Client: An aspartate stands out on a loop of my target, the head decoration protein, offering a negative charge right beside a hydrophobic strand. My binder is a nanobody.

Target sequence: MIFSKTSVSGTVEILAADEFTAIPILVDETSAVKAGTPMTSAGKKIAATSFATAAGMLLYDVDPTVNPNGALLVQGVVDKKKAQAHSGVTLDTTFAVPGIILRDNIGVNE

Starting nanobody: QVQLQESGGGLVQAGGSLRLSCAASERDDSIAAMGWFRQGPGKEREFAAAIMGGSSNTYYADSVKGRFTISRDNDKNTVYLQMNSLKPDDTAVYYCAASQKFEAANIYNSNSYNYWGQGTQVTVSS

Here is the predicted structure of the unmutated complex.
Amino acid sequence: MIFSKTSVSGTVEILAADEFTAIPILVDETSAVKAGTPMTSAGKKIAATSFATAAGMLLYDVDPTVNPNGALLVQGVVDKKKAQAHSGVTLDTTFAVPGIILRDNIGVNE
Amino acid sequence: QVQLQESGGGLVQAGGSLRLSCAASERDDSIAAMGWFRQGPGKEREFAAAIMGGSSNTYYADSVKGRFTISRDNDKNTVYLQMNSLKPDDTAVYYCAASQKFEAANIYNSNSYNYWGQGTQVTVSS
Repeated sequence: MIFSKTSVSGTVEILAADEFTAIPILVDETSAVKAGTPMTSAGKKIAATSFATAAGMLLYDVDPTVNPNGALLVQGVVDKKKAQAHSGVTLDTTFAVPGIILRDNIGVNE
Repeated sequence: QVQLQESGGGLVQAGGSLRLSCAASERDDSIAAMGWFRQGPGKEREFAAAIMGGSSNTYYADSVKGRFTISRDNDKNTVYLQMNSLKPDDTAVYYCAASQKFEAANIYNSNSYNYWGQGTQVTVSS
């Protein structure tokens, strides 16, 4: 199943571009996980600075105590500042999901 | 390959209780969730309850909340459905199901479950 930007509403938007690919995922955590959080393919959040096991990034907030259904972003362009601010996770260079581009220069500073 | 075997079905009077069991043939760390679906006479198969593999969070259809409890044993090979305060409308074939971590994952939707048991009949008389 392919999600589009228009199928995601009511949450903080972490995408920097309209085209993206997300897959369904069950969030296997005891408490809420915010959009922008790196996730393993097993539905576990990665809260540490080591992101080598990330399969993608959670696209919208999920409260698994209510409903564990979520969307795992696997391809797309992410606004790094928004994702970090919303999730509270600091993304470093070990986050390297092949389909995800982190845009960290949303200003002019090349 | 995981095989699922249900047991514990039977005939019970309204207000009674039954406990269903579902044994998985082997431990499989790729299983995201296990659950129960039911199909009453002339009805579509519907979600009843599910439990997550890691967190053990539980989820219930509105029609069974407060009466049914899903649980899992310590080795996570067997799940149980405790059914209390049974009503004639609970009469159905109850199917155990399991979902893979990497599949389409709507815990309430039967299409998200890859492994299915043969079913066990629960009949609730008035």

Consultant: That is target D28, gripped by the nanobody's CDR2 while CDR3 lies along the strand. Numbering is sequential along each chain, not by an antibody scheme. All structures and binding outcomes here are computed, not measured. Each trial mutates the reference, meaning the best nanobody so far.

Client: The first trial is M to R at position 52, A to F at 105 and I to M at 107. M52 rests on target L26, D28 and P68, A105 on P24, I25 and L26, and I107 on P68, with a backbone hydrogen bond to N69.

Consultant: Computed binding goes down sharply, and no reliable pose emerges. Bulkier side chains may crowd the strand, but no single mutation can be blamed.

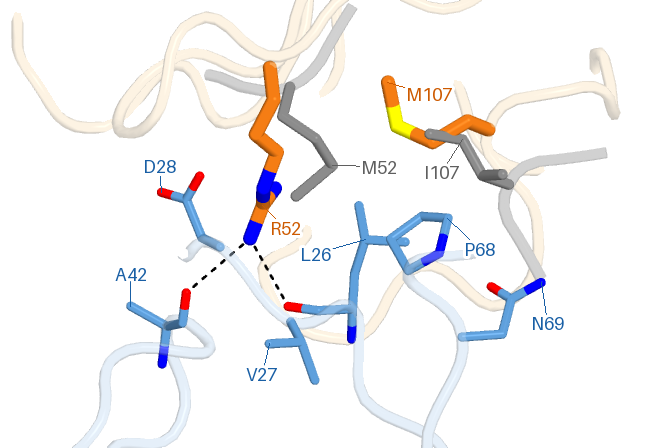
Positions 52 (M to R) and 107 (I to M) near target L26, D28 and P68, with old side chains gray, new ones orange and target residues blue. Dashes in these pictures mark polar contacts in a single prediction; some don't hold up in repeat predictions, and the text doesn't count them.

Client: What about M to Y at position 52, with A to W at 104, where alanine grazes target P24?

Consultant: Again computed binding goes far down, with the placement uncertain. Large rings may not fit against the strand.

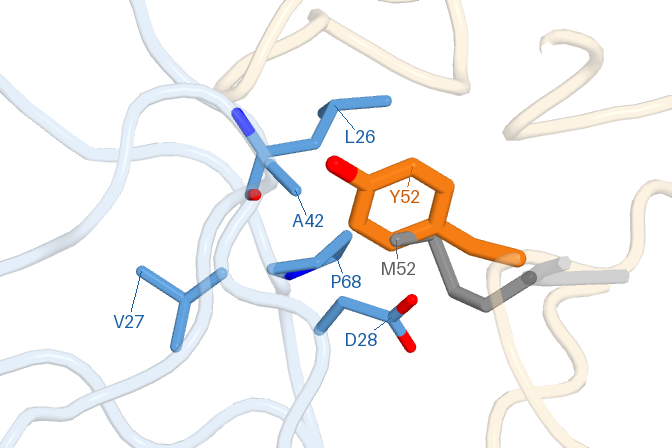
M to Y at position 52, overlaid on the reference pose near target L26 and D28.

Client: Next, F to I at position 102 and N to D at 106. F102 lies against target S41, and N106 hydrogen-bonds to N69.

Consultant: Computed binding goes down steeply, leaving no dependable pose. Aspartate cannot donate a side-chain hydrogen bond as asparagine can, which may matter, as may the lost ring.

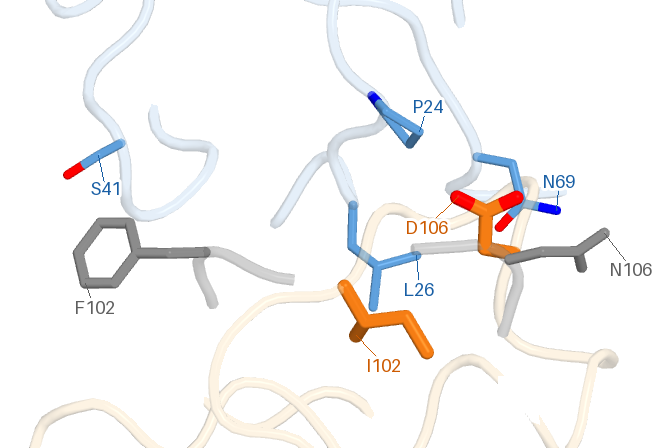
Positions 102 (F to I) and 106 (N to D), overlaid on the reference pose near target S41 and N69.

Client: And F to Y at position 102, E to P at 103 and A to G at 105? F102 touches target S41, E103 nothing consistently, and A105 the strand.

Consultant: Computed binding goes up, making this the reference. Y102 reaches target I23 as well as S41. G105 only brushes the surface, while binder A104 settles onto I25. P103 has no lasting contact but may stiffen the loop. The trio probably reseats CDR3.

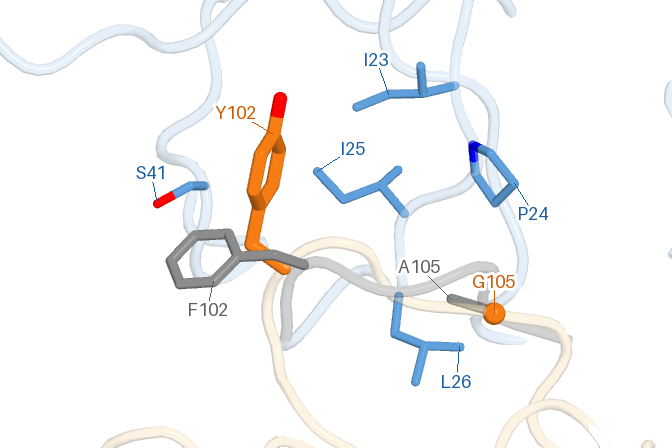
Positions 102 (F to Y) and 105 (A to G) beside target I23, I25 and S41.

Client: Now S to F at position 99 and I to R at 107. S99 skims target L26, and I107 covers P68.

Consultant: A large step down in computed binding, without a credible pose. Arginine may bring charge into a nonpolar spot, and phenylalanine may lack room.

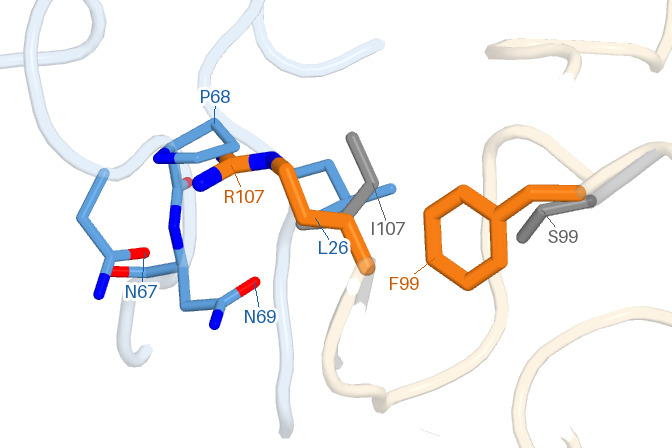
Positions 99 (S to F) and 107 (I to R), overlaid on the reference pose near target L26 and P68.

Client: Y to L at position 59, plus G to E at 105? Y59 hydrogen-bonds to the backbone of target P64 and leans on V66 and P68. G105 grazes P24, L26 and N69.

Consultant: Computed binding goes down heavily, and the pose is unresolved. Leucine cannot make that hydrogen bond, and glutamate probably sits poorly against the hydrophobic strand.

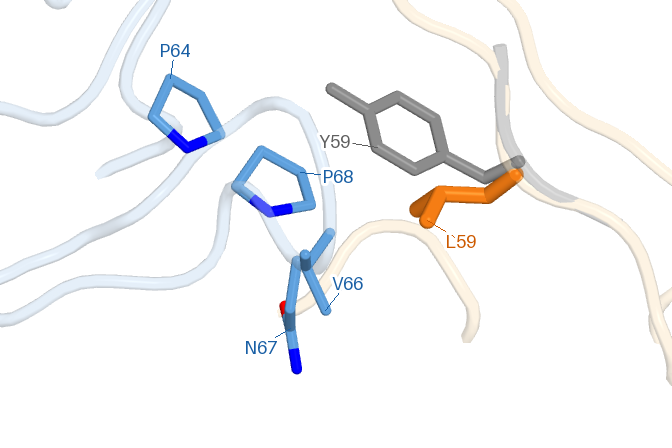
Y to L at position 59, overlaid on the reference pose near target P64, V66 and P68.

Client: Take K to R at position 101 and Y to F at 108. K101 touches target A42. Y108, initially bonded to the V66 backbone, now only brushes V66, N67 and N69.

Consultant: Computed binding goes up, and both mutations join the reference. R101 forms a salt bridge with target D28 and a hydrogen bond to the A42 backbone, plausibly because its broad guanidinium can serve both. F108 rests on N67, and binder I107 gains L26. The contributions cannot be separated.

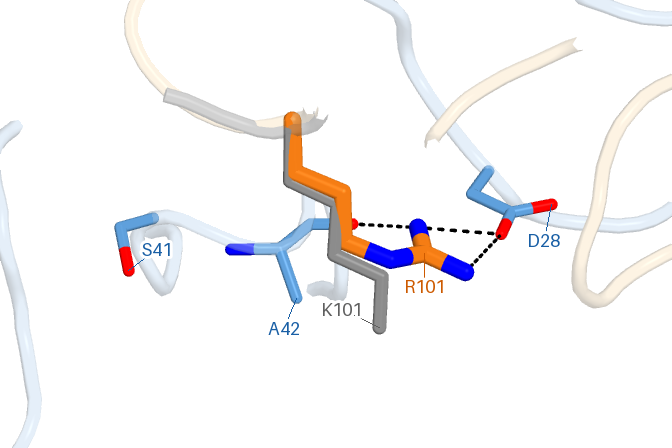
K to R at position 101 beside target D28 and A42.

Client: How about G to S at position 53 and S to V at 55? G53 barely meets target D28. S55 hydrogen-bonds to it through backbone and side chain, and touches E29.

Consultant: Down goes computed binding, by a lot, with no trustworthy pose. Valine lacks the hydroxyl that holds D28, and the turn may need glycine's flexibility.

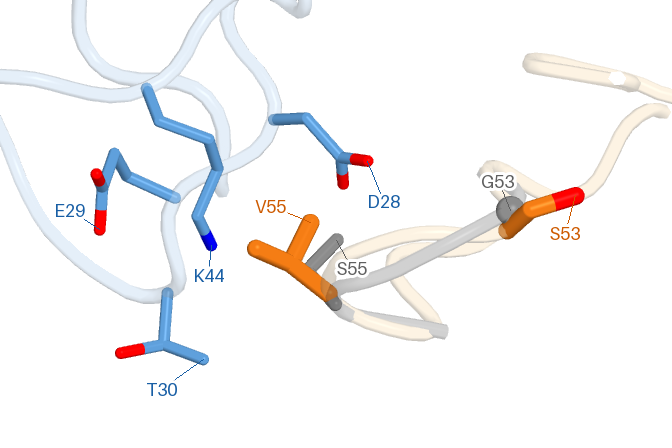
Positions 53 (G to S) and 55 (S to V), overlaid on the reference pose near target D28 and E29.

Client: Then R to H at position 101, N to L at 106 and F to Y at 108. The old residues engage target D28 and A42, N69, and N67 respectively.

Consultant: Computed binding goes far down. H101 still touches A42 and gains a backbone hydrogen bond with L26, but the salt bridge disappears. L106 touches N69 without hydrogen bonding, and Y108 merely skims V66. The lost polar links are the likeliest cause.

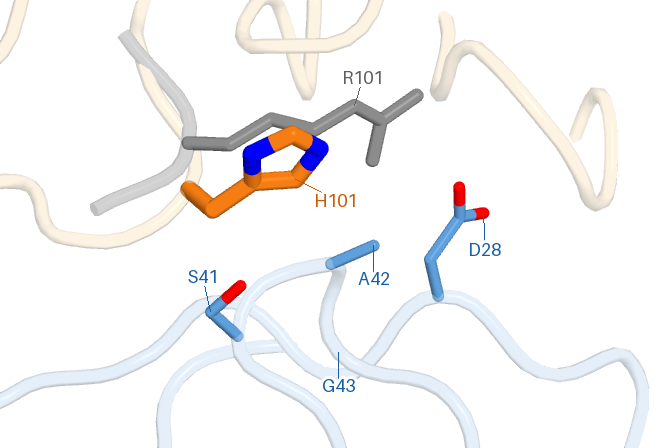
R to H at position 101 beside target D28 and A42.

Client: M to K at position 52 and F to S at 108? These currently cover target L26, D28 and P68, and N67 respectively.

Consultant: Computed binding goes down markedly, and no pose is convincing. Lysine might seem to suit D28, but its charge would also lie near nonpolar L26 and P68. Serine gives up the ring's packing.

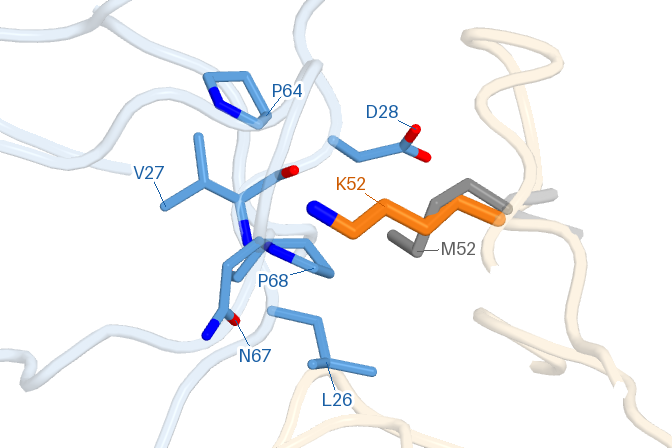
M to K at position 52, overlaid on the reference pose near target L26, D28 and P68.

Client: Consider M to L at position 52, Q to T at 100 and A to G at 104. M52 sits as before, and Q100 has no regular partner. A104 lies on target I25 and L26, with a backbone hydrogen bond to P24.

Consultant: Modest as these look, computed binding goes a long way down. Without a reliable pose, the contacts offer no explanation.

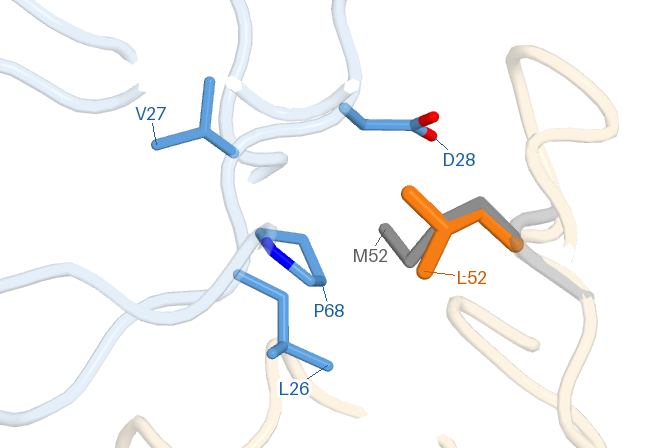
M to L at position 52, overlaid on the reference pose near target L26 and P68.

Client: N to Y at position 57 and R to F at 101? N57 hydrogen-bonds to the backbone of target E29 and P64, and R101 pairs with D28.

Consultant: Computed binding goes down sharply, with the binder's position in doubt. Presumably the rings cannot reproduce either polar link.

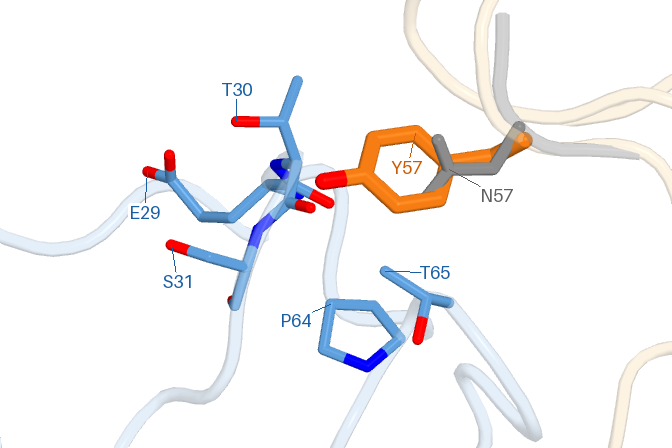
N to Y at position 57, overlaid on the reference pose near target E29 and P64.

Client: Suppose M to L at position 52 comes with A to P at 104. Both old residues touch target L26, and A104 bonds to P24.

Consultant: That sends computed binding far down. L52 keeps D28 and P68 but loses L26. P104 lies on the strand but has no backbone NH, and the P24 hydrogen bond vanishes. Binder Y102 also leaves I23, and I107 leaves L26, suggesting a looser fit along the strand.

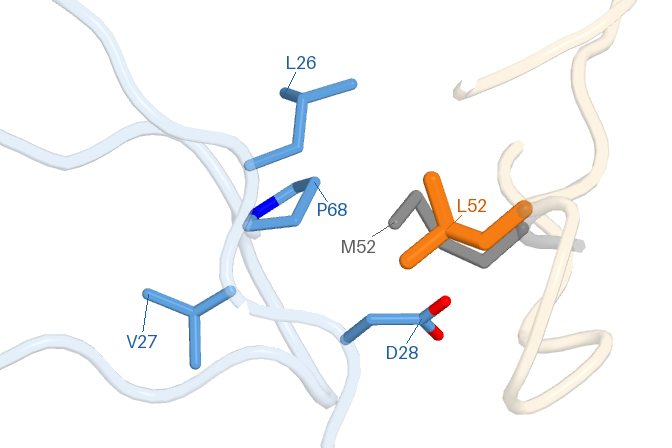
M to L at position 52 beside target L26, D28 and P68.

Client: A to G at position 104 and I to V at 107? A104 holds the strand, while I107 touches target L26 and P68 and bonds to N69.

Consultant: Computed binding holds about level, so the reference stays. Both backbone hydrogen bonds survive, though G104 loses its packing and V107 loses L26. The backbone bonds may matter more than those carbons.

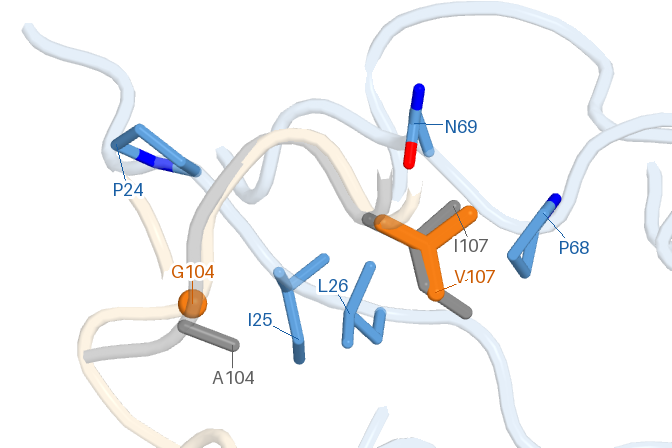
Positions 104 (A to G) and 107 (I to V) beside target P24, L26 and P68.

Client: And S to G at position 56, again with I to V at 107? S56 has no consistent target contact, and I107 sits as before.

Consultant: Here computed binding goes up, giving a new reference. V107 keeps L26, P68 and the N69 bond, and G56 gains no partner. The contacts do not explain the rise, though glycine may ease the CDR2 turn.

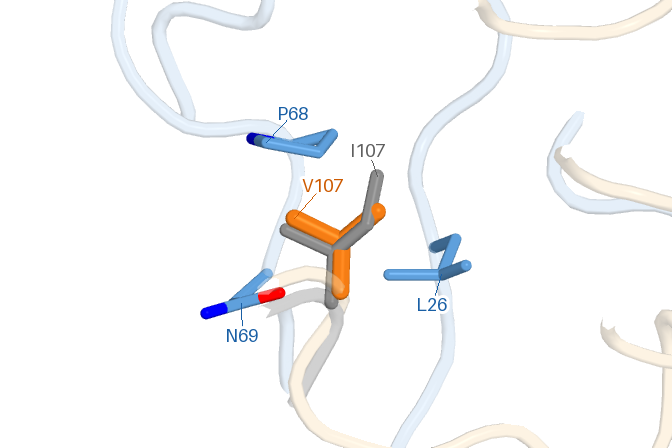
I to V at position 107 beside target L26, P68 and N69.

Client: A to M at position 104 and N to H at 106? The originals hydrogen-bond to target P24 and N69 respectively.

Consultant: Computed binding goes down steeply, and no firm pose results. Both replacements may be too large here.

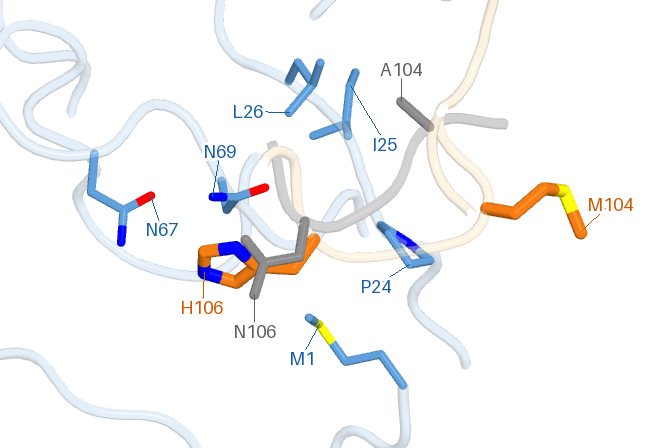
Positions 104 (A to M) and 106 (N to H), overlaid on the reference pose near target P24 and N69.

Client: M to Y at position 52, now with P to M at 103? M52 spans target L26, D28 and P68, and P103 brushes I23 and P24.

Consultant: Computed binding goes well down, a large loss. Y52 gains a hydrogen bond to the L26 backbone but leaves P68, and M103 finds no stable partner. Binder R101 loses its salt bridge, perhaps because the ring crowds D28.

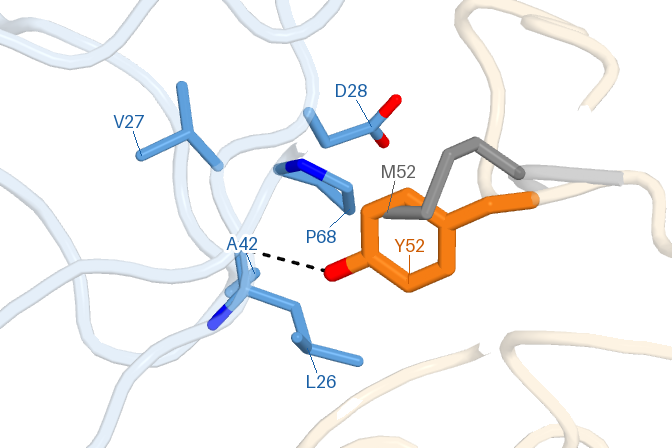
M to Y at position 52 beside target L26, D28 and P68.

Client: N to A at position 57 and N to L at 106? N57 links the backbone of target E29 and P64, and N106 holds N69.

Consultant: With neither new side chain able to hydrogen-bond, a likely cause, computed binding goes far down and the pose is uncertain.

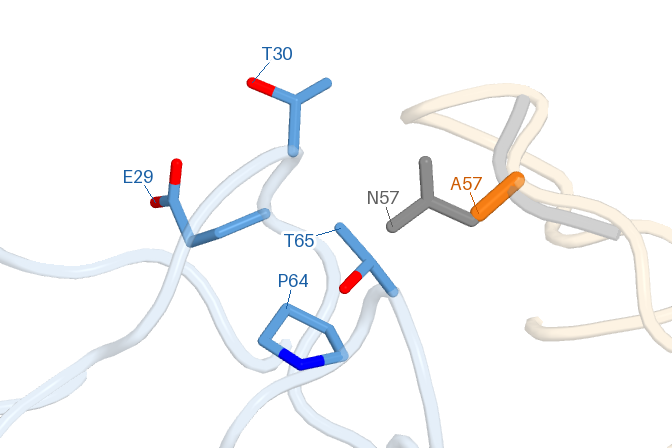
N to A at position 57 beside target E29 and P64.

Client: Y to N at position 102 and N to R at 106? Y102 covers target I23, I25 and S41, and N106 still holds N69.

Consultant: Computed binding goes down heavily, without a dependable pose. Asparagine probably covers the isoleucines poorly, and arginine may overshoot N69.

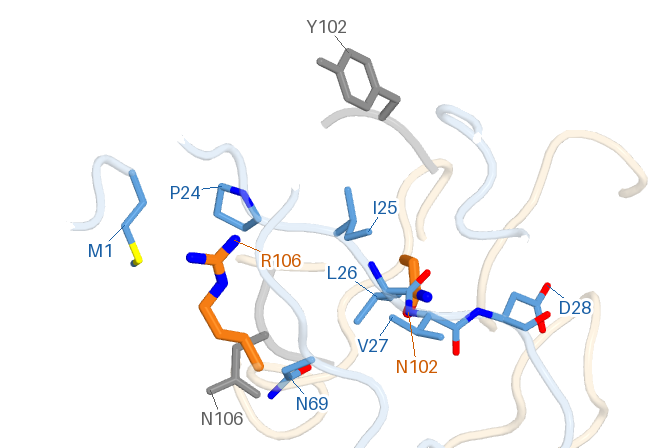
Positions 102 (Y to N) and 106 (N to R), overlaid on the reference pose near target I25 and N69.

Client: Which design comes out best?

Consultant: The one carrying G56, R101, Y102, P103, G105, V107 and F108. Its computed binding is far above the start's, and its interface is predicted with confidence.

Final nanobody: QVQLQESGGGLVQAGGSLRLSCAASERDDSIAAMGWFRQGPGKEREFAAAIMGGSGNTYYADSVKGRFTISRDNDKNTVYLQMNSLKPDDTAVYYCAASQRYPAGNVFNSNSYNYWGQGTQVTVSS

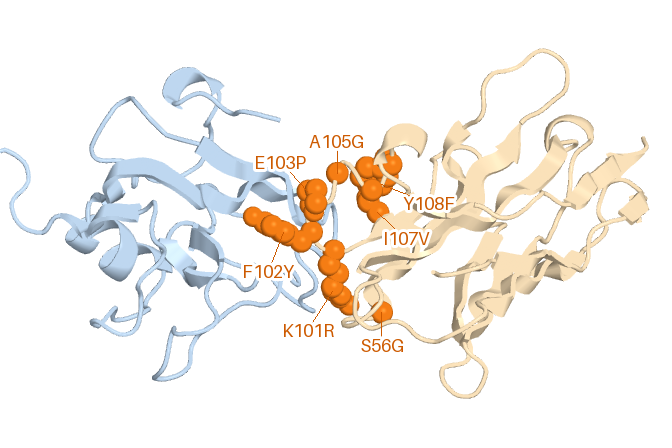
The final complex, with the target pale blue, the binder pale orange and the changed side chains as orange spheres.

Client: So what does this target want?

Consultant: The predictions favor surrounding target D28 with hydrogen bonds from binder G54 and S55 and a salt bridge from R101. Binder N57 and Y59 supply hydrogen bonds to the target's loop backbone, and N106 a compact amide for N69.

For packing, they favor flexible methionine at binder position 52 over target L26 and P68, aromatics at 102 and 108, and valine or isoleucine at 107. Positions 104 and 105 suit small residues, with 104 keeping its backbone NH for target P24.

They disfavor bulk or charge against the hydrophobic strand, and trading hydrogen-bonding side chains for nonpolar ones around D28 and N69. Every variant replacing binder M52 or N106 has much lower computed binding, but mutations always come in groups, so each single-position preference is an inference.